Biochemist: The site on this actinomycete SIS domain protein mixes greasy side chains, exposed backbone and charged groups. How does an antibody Fv cover the first while satisfying the rest?

Target: MTAEQTTFLGTGWTIGLAHEAALKNREASQSWTESYPAMDYRHGPIAIAAPNRVVWAFGPLPEGLAEQIETTGAGAVEPAIDPLASLVLAQRVALERALARGLDPDHPRSLTRSVIL

Starting Fv: VH: EVQLQESGPSLVKPSQTLSLTCSVTGDSISKHYWSWIRKFPGNKLEYMGYINYDGDTYYHPSLKSRISITRDTSKNQYYLQLNSVTTEDTATYYCARFNGYYWGQGTSVTVSS VL: DIVLTQSPATLSVTPGDSVSLSCRASQSVIIFLHWYQQKSHESPRLLIKYASQRLSGIPSRFSGSGSGTDFTLSINSVETEDFGMYFCQQTLTNNRTFGGGTKLEIK

Structural biologist: Every structure and binding outcome here is predicted, with nothing measured. Numbering runs sequentially along each chain. Binder residues are marked VH or VL, and the others are the target's. Each design is compared with the best so far, the working design, and only improvements carry forward.

Biochemist: What would you anticipate from VL serine 28 to histidine with VL threonine 91 to valine?

Structural biologist: A steep predicted decline. VL Ser28 hydrogen-bonds to target Glu96, while VL Thr91 has no stable contact. The variant cannot be placed reliably, so the cause is unclear.

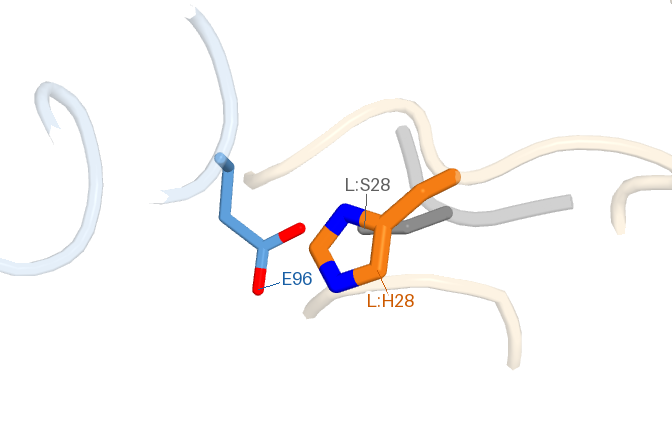
VL serine 28 to histidine near Glu96, with the old side chain gray, the new orange and target residues blue. Only one of the repeated predictions is pictured each time, with dashes for its possible hydrogen bonds; the description keeps to bonds found in a majority of the models.

Biochemist: Do VH tyrosine 33 to histidine and VL glutamine 53 to serine gain affinity?

Structural biologist: No, predicted affinity falls sharply, and the binding geometry becomes uncertain. The tyrosine covers target Pro51, Thr72 and Gly73, and the glutamine hydrogen-bonds to Glu78's backbone. Smaller replacements may fall short.

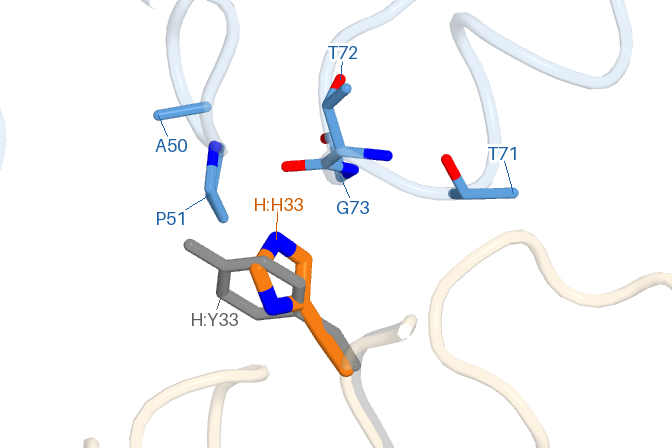
VH tyrosine 33 to histidine, overlaid on the earlier pose, near target Pro51, Thr72 and Gly73.

Biochemist: Is VH arginine 97 to glycine with VL leucine 92 to serine better or worse?

Structural biologist: Far worse in prediction, with no dependable pose. Glycine cannot replace the arginine's salt bridge to target Glu70 and may loosen the loop. The leucine only grazes target Arg97.

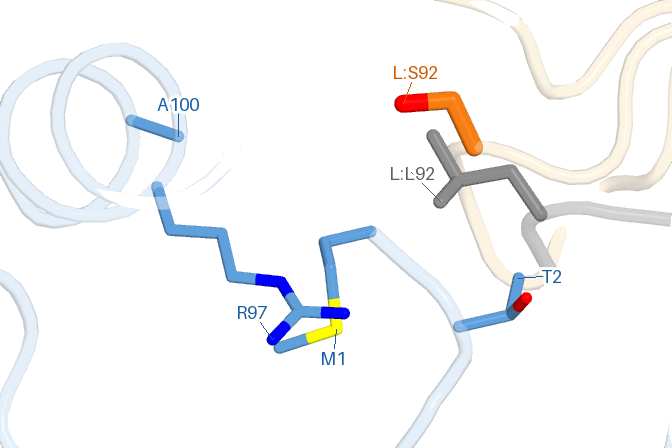
VL leucine 92 to serine near target Arg97 and Ala100.

Biochemist: Do VH tyrosine 101 to lysine and VL isoleucine 30 to glycine tighten binding?

Structural biologist: No, modelled binding is weaker. The lysine loses the tyrosine's contact with target Glu70, despite its complementary charge. The glycine just brushes Val93, where isoleucine rests against Val93, Glu96 and Arg97, and the pose shifts.

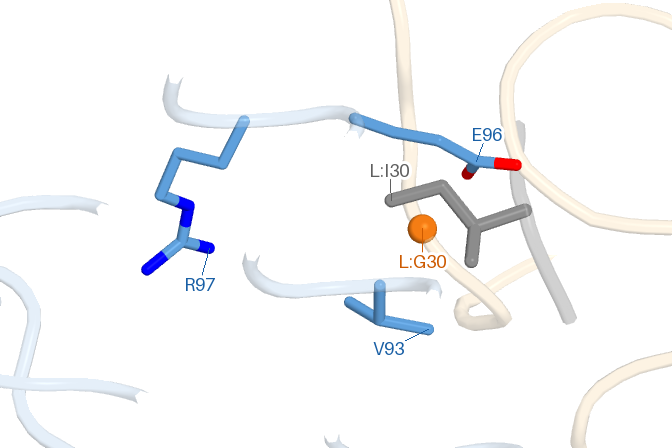
VL isoleucine 30 to glycine beside target Val93, Glu96 and Arg97.

Biochemist: Suppose we swap VL phenylalanine 32 to glutamine and VL leucine 92 to histidine. An upgrade?

Structural biologist: Yes, a predicted upgrade, and the new working design. Glutamine keeps the ring's contact with target Val54 but leaves Val93 and Arg97, while histidine skims Glu4 and Asn52. VL Ser67 and the VL Gly68 backbone gain hydrogen bonds to Glu96, so the benefit may be indirect.

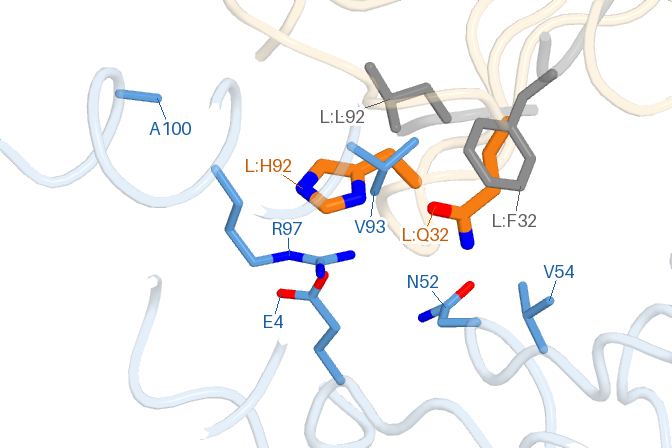
VL phenylalanine 32 to glutamine and leucine 92 to histidine among target Glu4, Asn52, Val54 and Arg97.

Biochemist: True or false: VL isoleucine 30 to glycine with VL glutamine 53 to threonine changes little.

Structural biologist: False; predicted binding deteriorates badly, and no convincing complex emerges. Glycine strips away the side chain lying against target Val93 and Arg97, and threonine may be too short to reach Glu78's backbone.

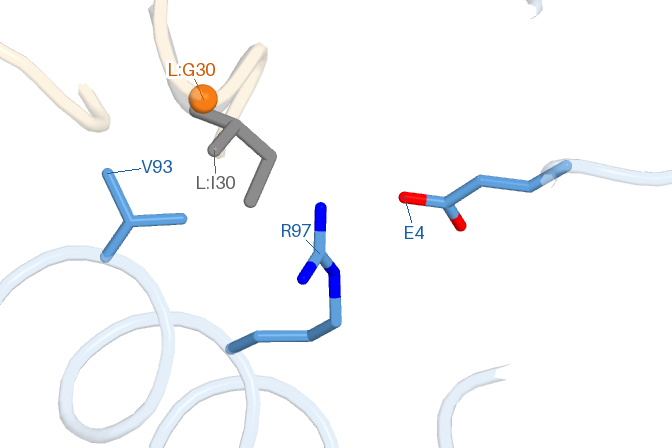
VL isoleucine 30 to glycine, overlaid on the earlier pose, near target Val93 and Arg97.

Biochemist: What would you expect from VH lysine 31 to valine with VH tyrosine 33 to valine?

Structural biologist: A large predicted decline. VH Val31 gains only a glancing touch on target Thr71. VH Val33 keeps Pro51 and Gly73 but loses Thr72, which VH Tyr53 picks up. The VL Ser67 bond to Glu96 also disappears.

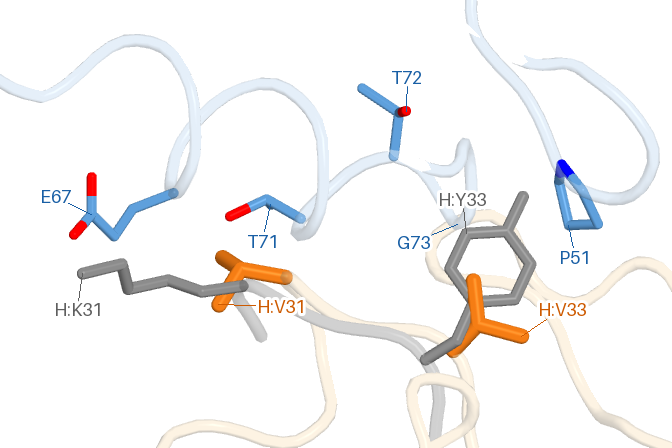
VH lysine 31 and tyrosine 33, each to valine, near target Pro51, Thr71 and Thr72.

Biochemist: Do VH histidine 32 to asparagine and VH tyrosine 33 to leucine raise affinity?

Structural biologist: No, computed affinity drops. Asparagine still meets target Thr71, and leucine still covers Pro51, Thr72 and Gly73, although VL Asn94 loses its bond to Asn52. Flat rings may simply fit this loop better.

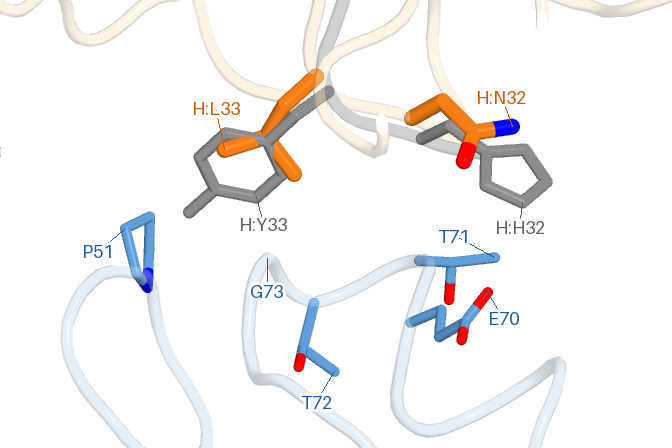
VH histidine 32 to asparagine and tyrosine 33 to leucine against target Pro51 and Thr71 to Gly73.

Biochemist: Would VH tyrosine 50 to phenylalanine with VL arginine 96 to threonine bind better or worse?

Structural biologist: Much worse, by prediction. Phenylalanine sits closer against target Pro51, and neither residue at VL 96 holds a stable target contact. The contacts don't explain this loss.

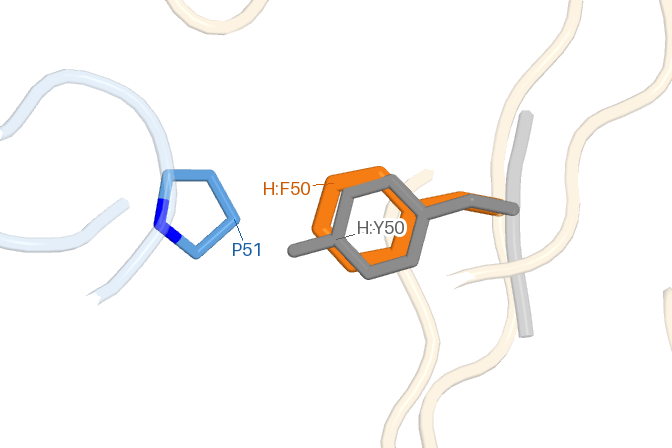
VH tyrosine 50 to phenylalanine beside target Pro51.

Biochemist: Is binding tighter with VH phenylalanine 98 to tyrosine and VL tyrosine 50 to arginine?

Structural biologist: No, it is predicted to be far weaker, with no settled pose. The phenylalanine lies on target Pro51 and Gly73, the tyrosine on Gly75 and Val77. An added hydroxyl or charge may be costly to bury there.

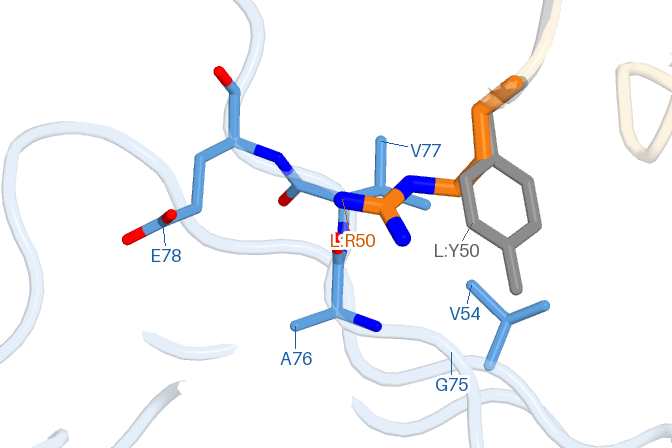
VL tyrosine 50 to arginine, overlaid on the earlier pose, near target Gly75 and Val77.

Biochemist: Would VH phenylalanine 98 to serine with VH tyrosine 101 to tryptophan be an upgrade?

Structural biologist: No, a major predicted downgrade, again without a trustworthy pose. Serine gives up the ring over target Pro51 and Gly73, and tryptophan lacks the hydroxyl of the tyrosine, which now hydrogen-bonds to Glu70.

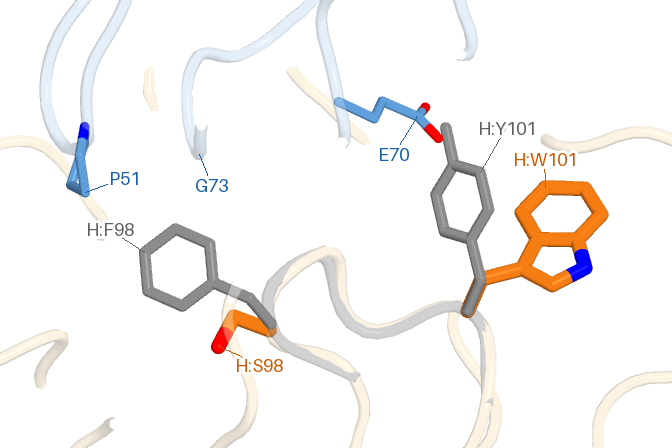
VH phenylalanine 98 to serine and tyrosine 101 to tryptophan, overlaid on the earlier pose, near target Pro51, Glu70 and Gly73.

Biochemist: True or false: VL serine 28 to histidine with VL isoleucine 30 to leucine makes little difference.

Structural biologist: False; predicted binding improves, and both mutations join the working design. Serine by now only brushes target Ala100, whereas histidine hydrogen-bonds to Glu96 and lies along Glu96, Arg97 and Ala100. Leucine keeps Val93 and Arg97. The histidine's earlier poor showing may reflect its partner mutation or its surroundings.

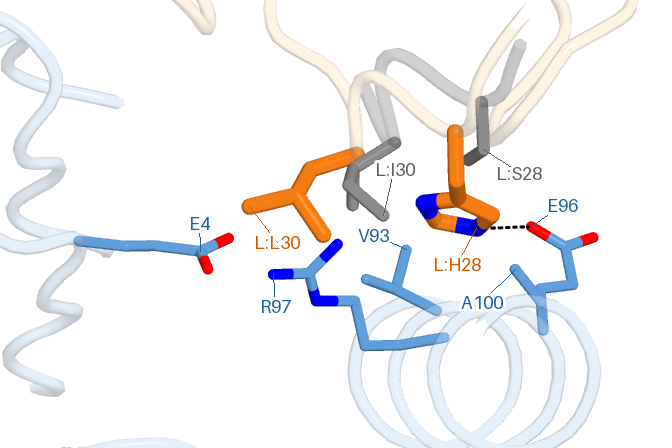
VL serine 28 to histidine and isoleucine 30 to leucine along target Val93, Glu96, Arg97 and Ala100.

Biochemist: What do you anticipate from VH tyrosine 33 to glutamate with VH tyrosine 50 to isoleucine?

Structural biologist: A severe predicted decline, leaving the pose unresolved. Both rings border target Pro51, VH Tyr50 only lightly. Glutamate would probably put an unpaired charge against that proline.

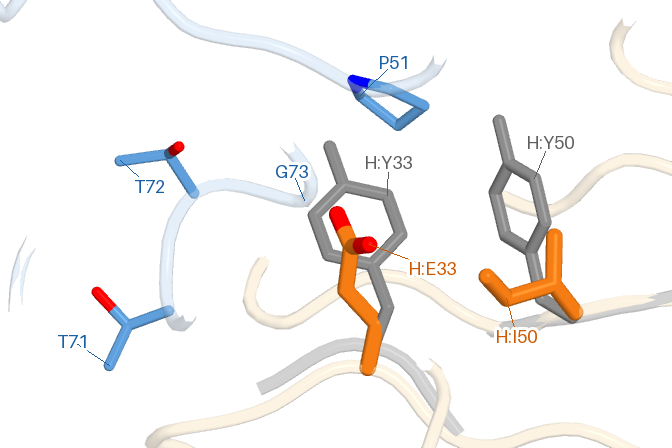
VH tyrosine 33 to glutamate and tyrosine 50 to isoleucine, overlaid on the earlier pose, near target Pro51 and Thr72.

Biochemist: Do VL serine 52 to isoleucine and VL asparagine 94 to aspartate gain affinity?

Structural biologist: Yes, predicted affinity improves, and both are kept. Serine has no lasting contact, but isoleucine reaches target Pro79 and Leu89, plausibly burying more nonpolar surface. Aspartate preserves the hydrogen bond to Asn52. VL His28 and VL Lys49 also gain bonds to the backbones of Arg97 and Ala76, respectively.

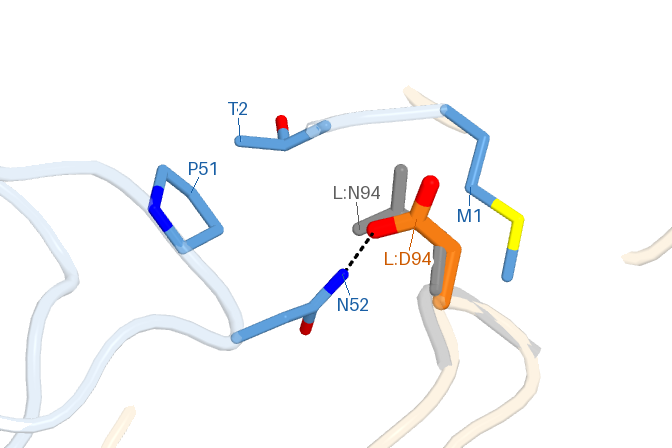
VL asparagine 94 to aspartate near target Pro51 and Asn52.

Biochemist: Is VH histidine 32 to serine with VL glutamine 32 to leucine better or worse?

Structural biologist: Worse in the prediction. Serine still touches target Thr71 and leucine still touches Val54, but leucine cannot make the hydrogen bond that glutamine now gives Asn52's backbone. That may contribute.

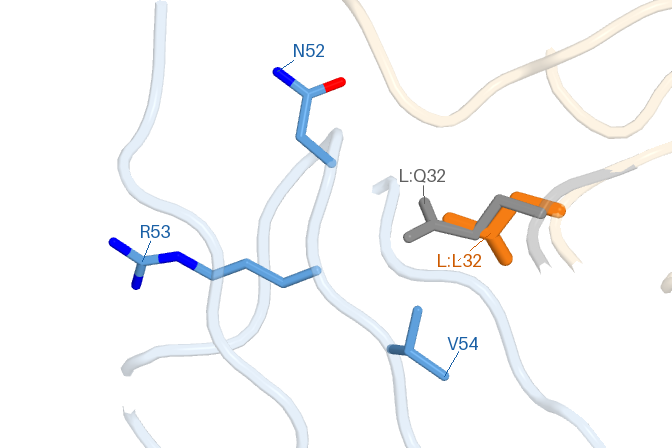
VL glutamine 32 to leucine beside target Asn52 and Val54.

Biochemist: Do VH tyrosine 50 to methionine and VL threonine 93 to isoleucine bind more tightly?

Structural biologist: No, modelled binding weakens. Methionine leans more fully on target Pro51, but isoleucine loses threonine's faint contact with Asn52. Elsewhere, VL contacts with Val54, Leu89 and Ala100 slip.

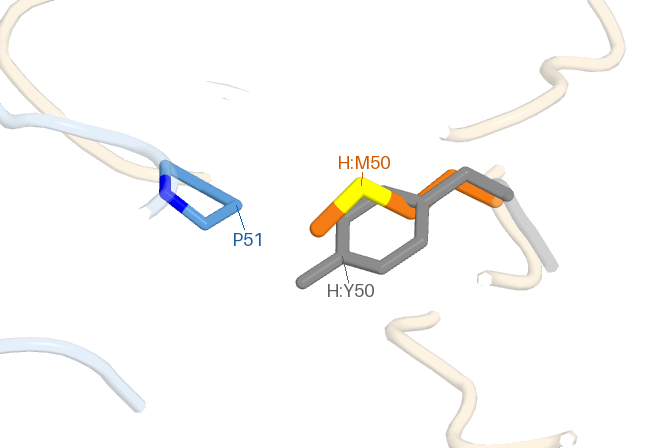
VH tyrosine 50 to methionine beside target Pro51.

Biochemist: Suppose we change VL isoleucine 31 to phenylalanine and VL histidine 92 to aspartate. An upgrade?

Structural biologist: No, a predicted downgrade. Phenylalanine keeps target Trp56 and Leu89 but trades Val77 for Val93. Aspartate leaves Glu4 for a salt bridge with Arg97. Neighboring VL contacts with Glu4 and Val54 vanish, perhaps outweighing that bridge.

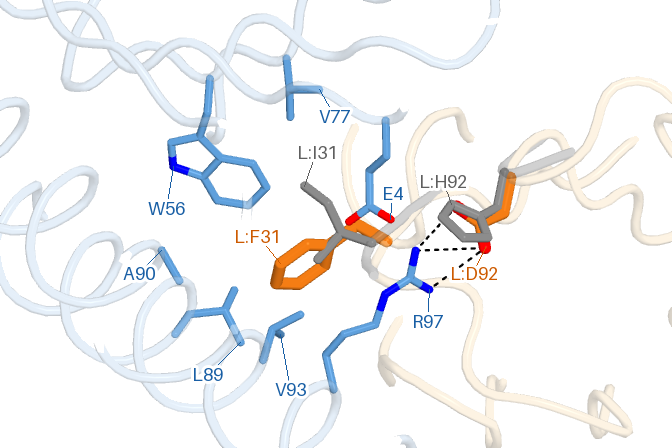
VL isoleucine 31 to phenylalanine and histidine 92 to aspartate among target Glu4, Trp56, Val77 and Arg97.

Biochemist: True or false: VL tyrosine 50 to threonine with VL glutamine 53 to arginine changes little.

Structural biologist: True, as predicted binding goes, so the working design stands. Threonine keeps target Val77 but loses Val54 and Gly75. Arginine exchanges the backbone bond to Glu78 for a salt bridge with its side chain. VH contacts strengthen around Thr71 and fade at Glu70, so gains and losses may cancel.

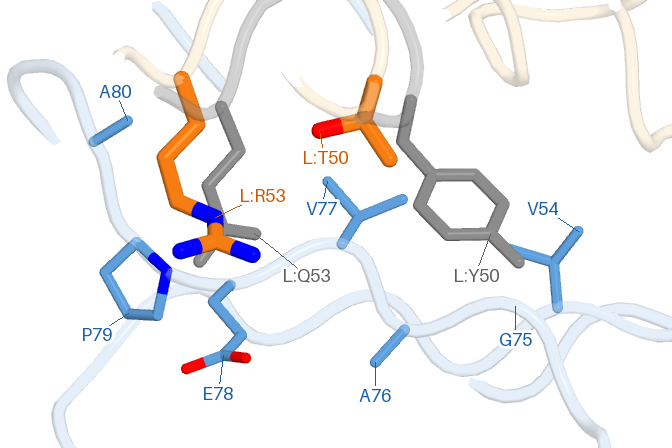
VL tyrosine 50 to threonine and glutamine 53 to arginine along target Val54, Gly75, Val77 and Glu78.

Biochemist: Which design is best overall?

Structural biologist: The one with VL His28, Leu30, Gln32, Ile52, His92 and Asp94, and VH unchanged. It is predicted to bind far better than the start, through a confidently modelled interface.

Final Fv: VH: EVQLQESGPSLVKPSQTLSLTCSVTGDSISKHYWSWIRKFPGNKLEYMGYINYDGDTYYHPSLKSRISITRDTSKNQYYLQLNSVTTEDTATYYCARFNGYYWGQGTSVTVSS VL: DIVLTQSPATLSVTPGDSVSLSCRASQHVLIQLHWYQQKSHESPRLLIKYAIQRLSGIPSRFSGSGSGTDFTLSINSVETEDFGMYFCQQTHTDNRTFGGGTKLEIK

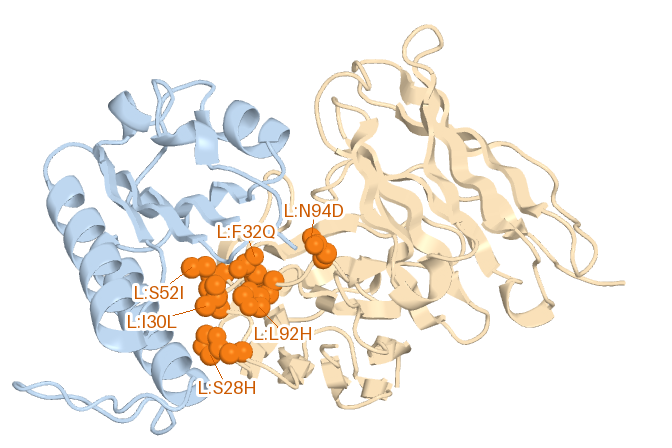
The final complex, with target pale blue, binder pale orange and side chains that differ from the start as orange spheres.

Biochemist: So what does this target want?

Structural biologist: Mutations come in pairs, so individual credit is an inference. The predictions favor aromatic VH Tyr33 and Phe98 over the target's Pro51 and Gly73, with VH His32 at Thr71 and VH Asn99 and Tyr101 hydrogen-bonding to Glu70. They favor aliphatic side chains at VL 30, 31 and 52 across Trp56, Val77, Pro79, Leu89 and Val93. Polar partners complete the fit: VL His28 by Glu96 and Arg97, VL Gln32 and Asp94 at Asn52, and a long hydrogen-bond donor at VL 53 for Glu78.

They disfavor glycine at VL 30 or VH 97, and replacing VH Tyr33, Tyr50, Phe98 or Tyr101. Nor do they reward a new salt bridge that comes at the expense of close packing.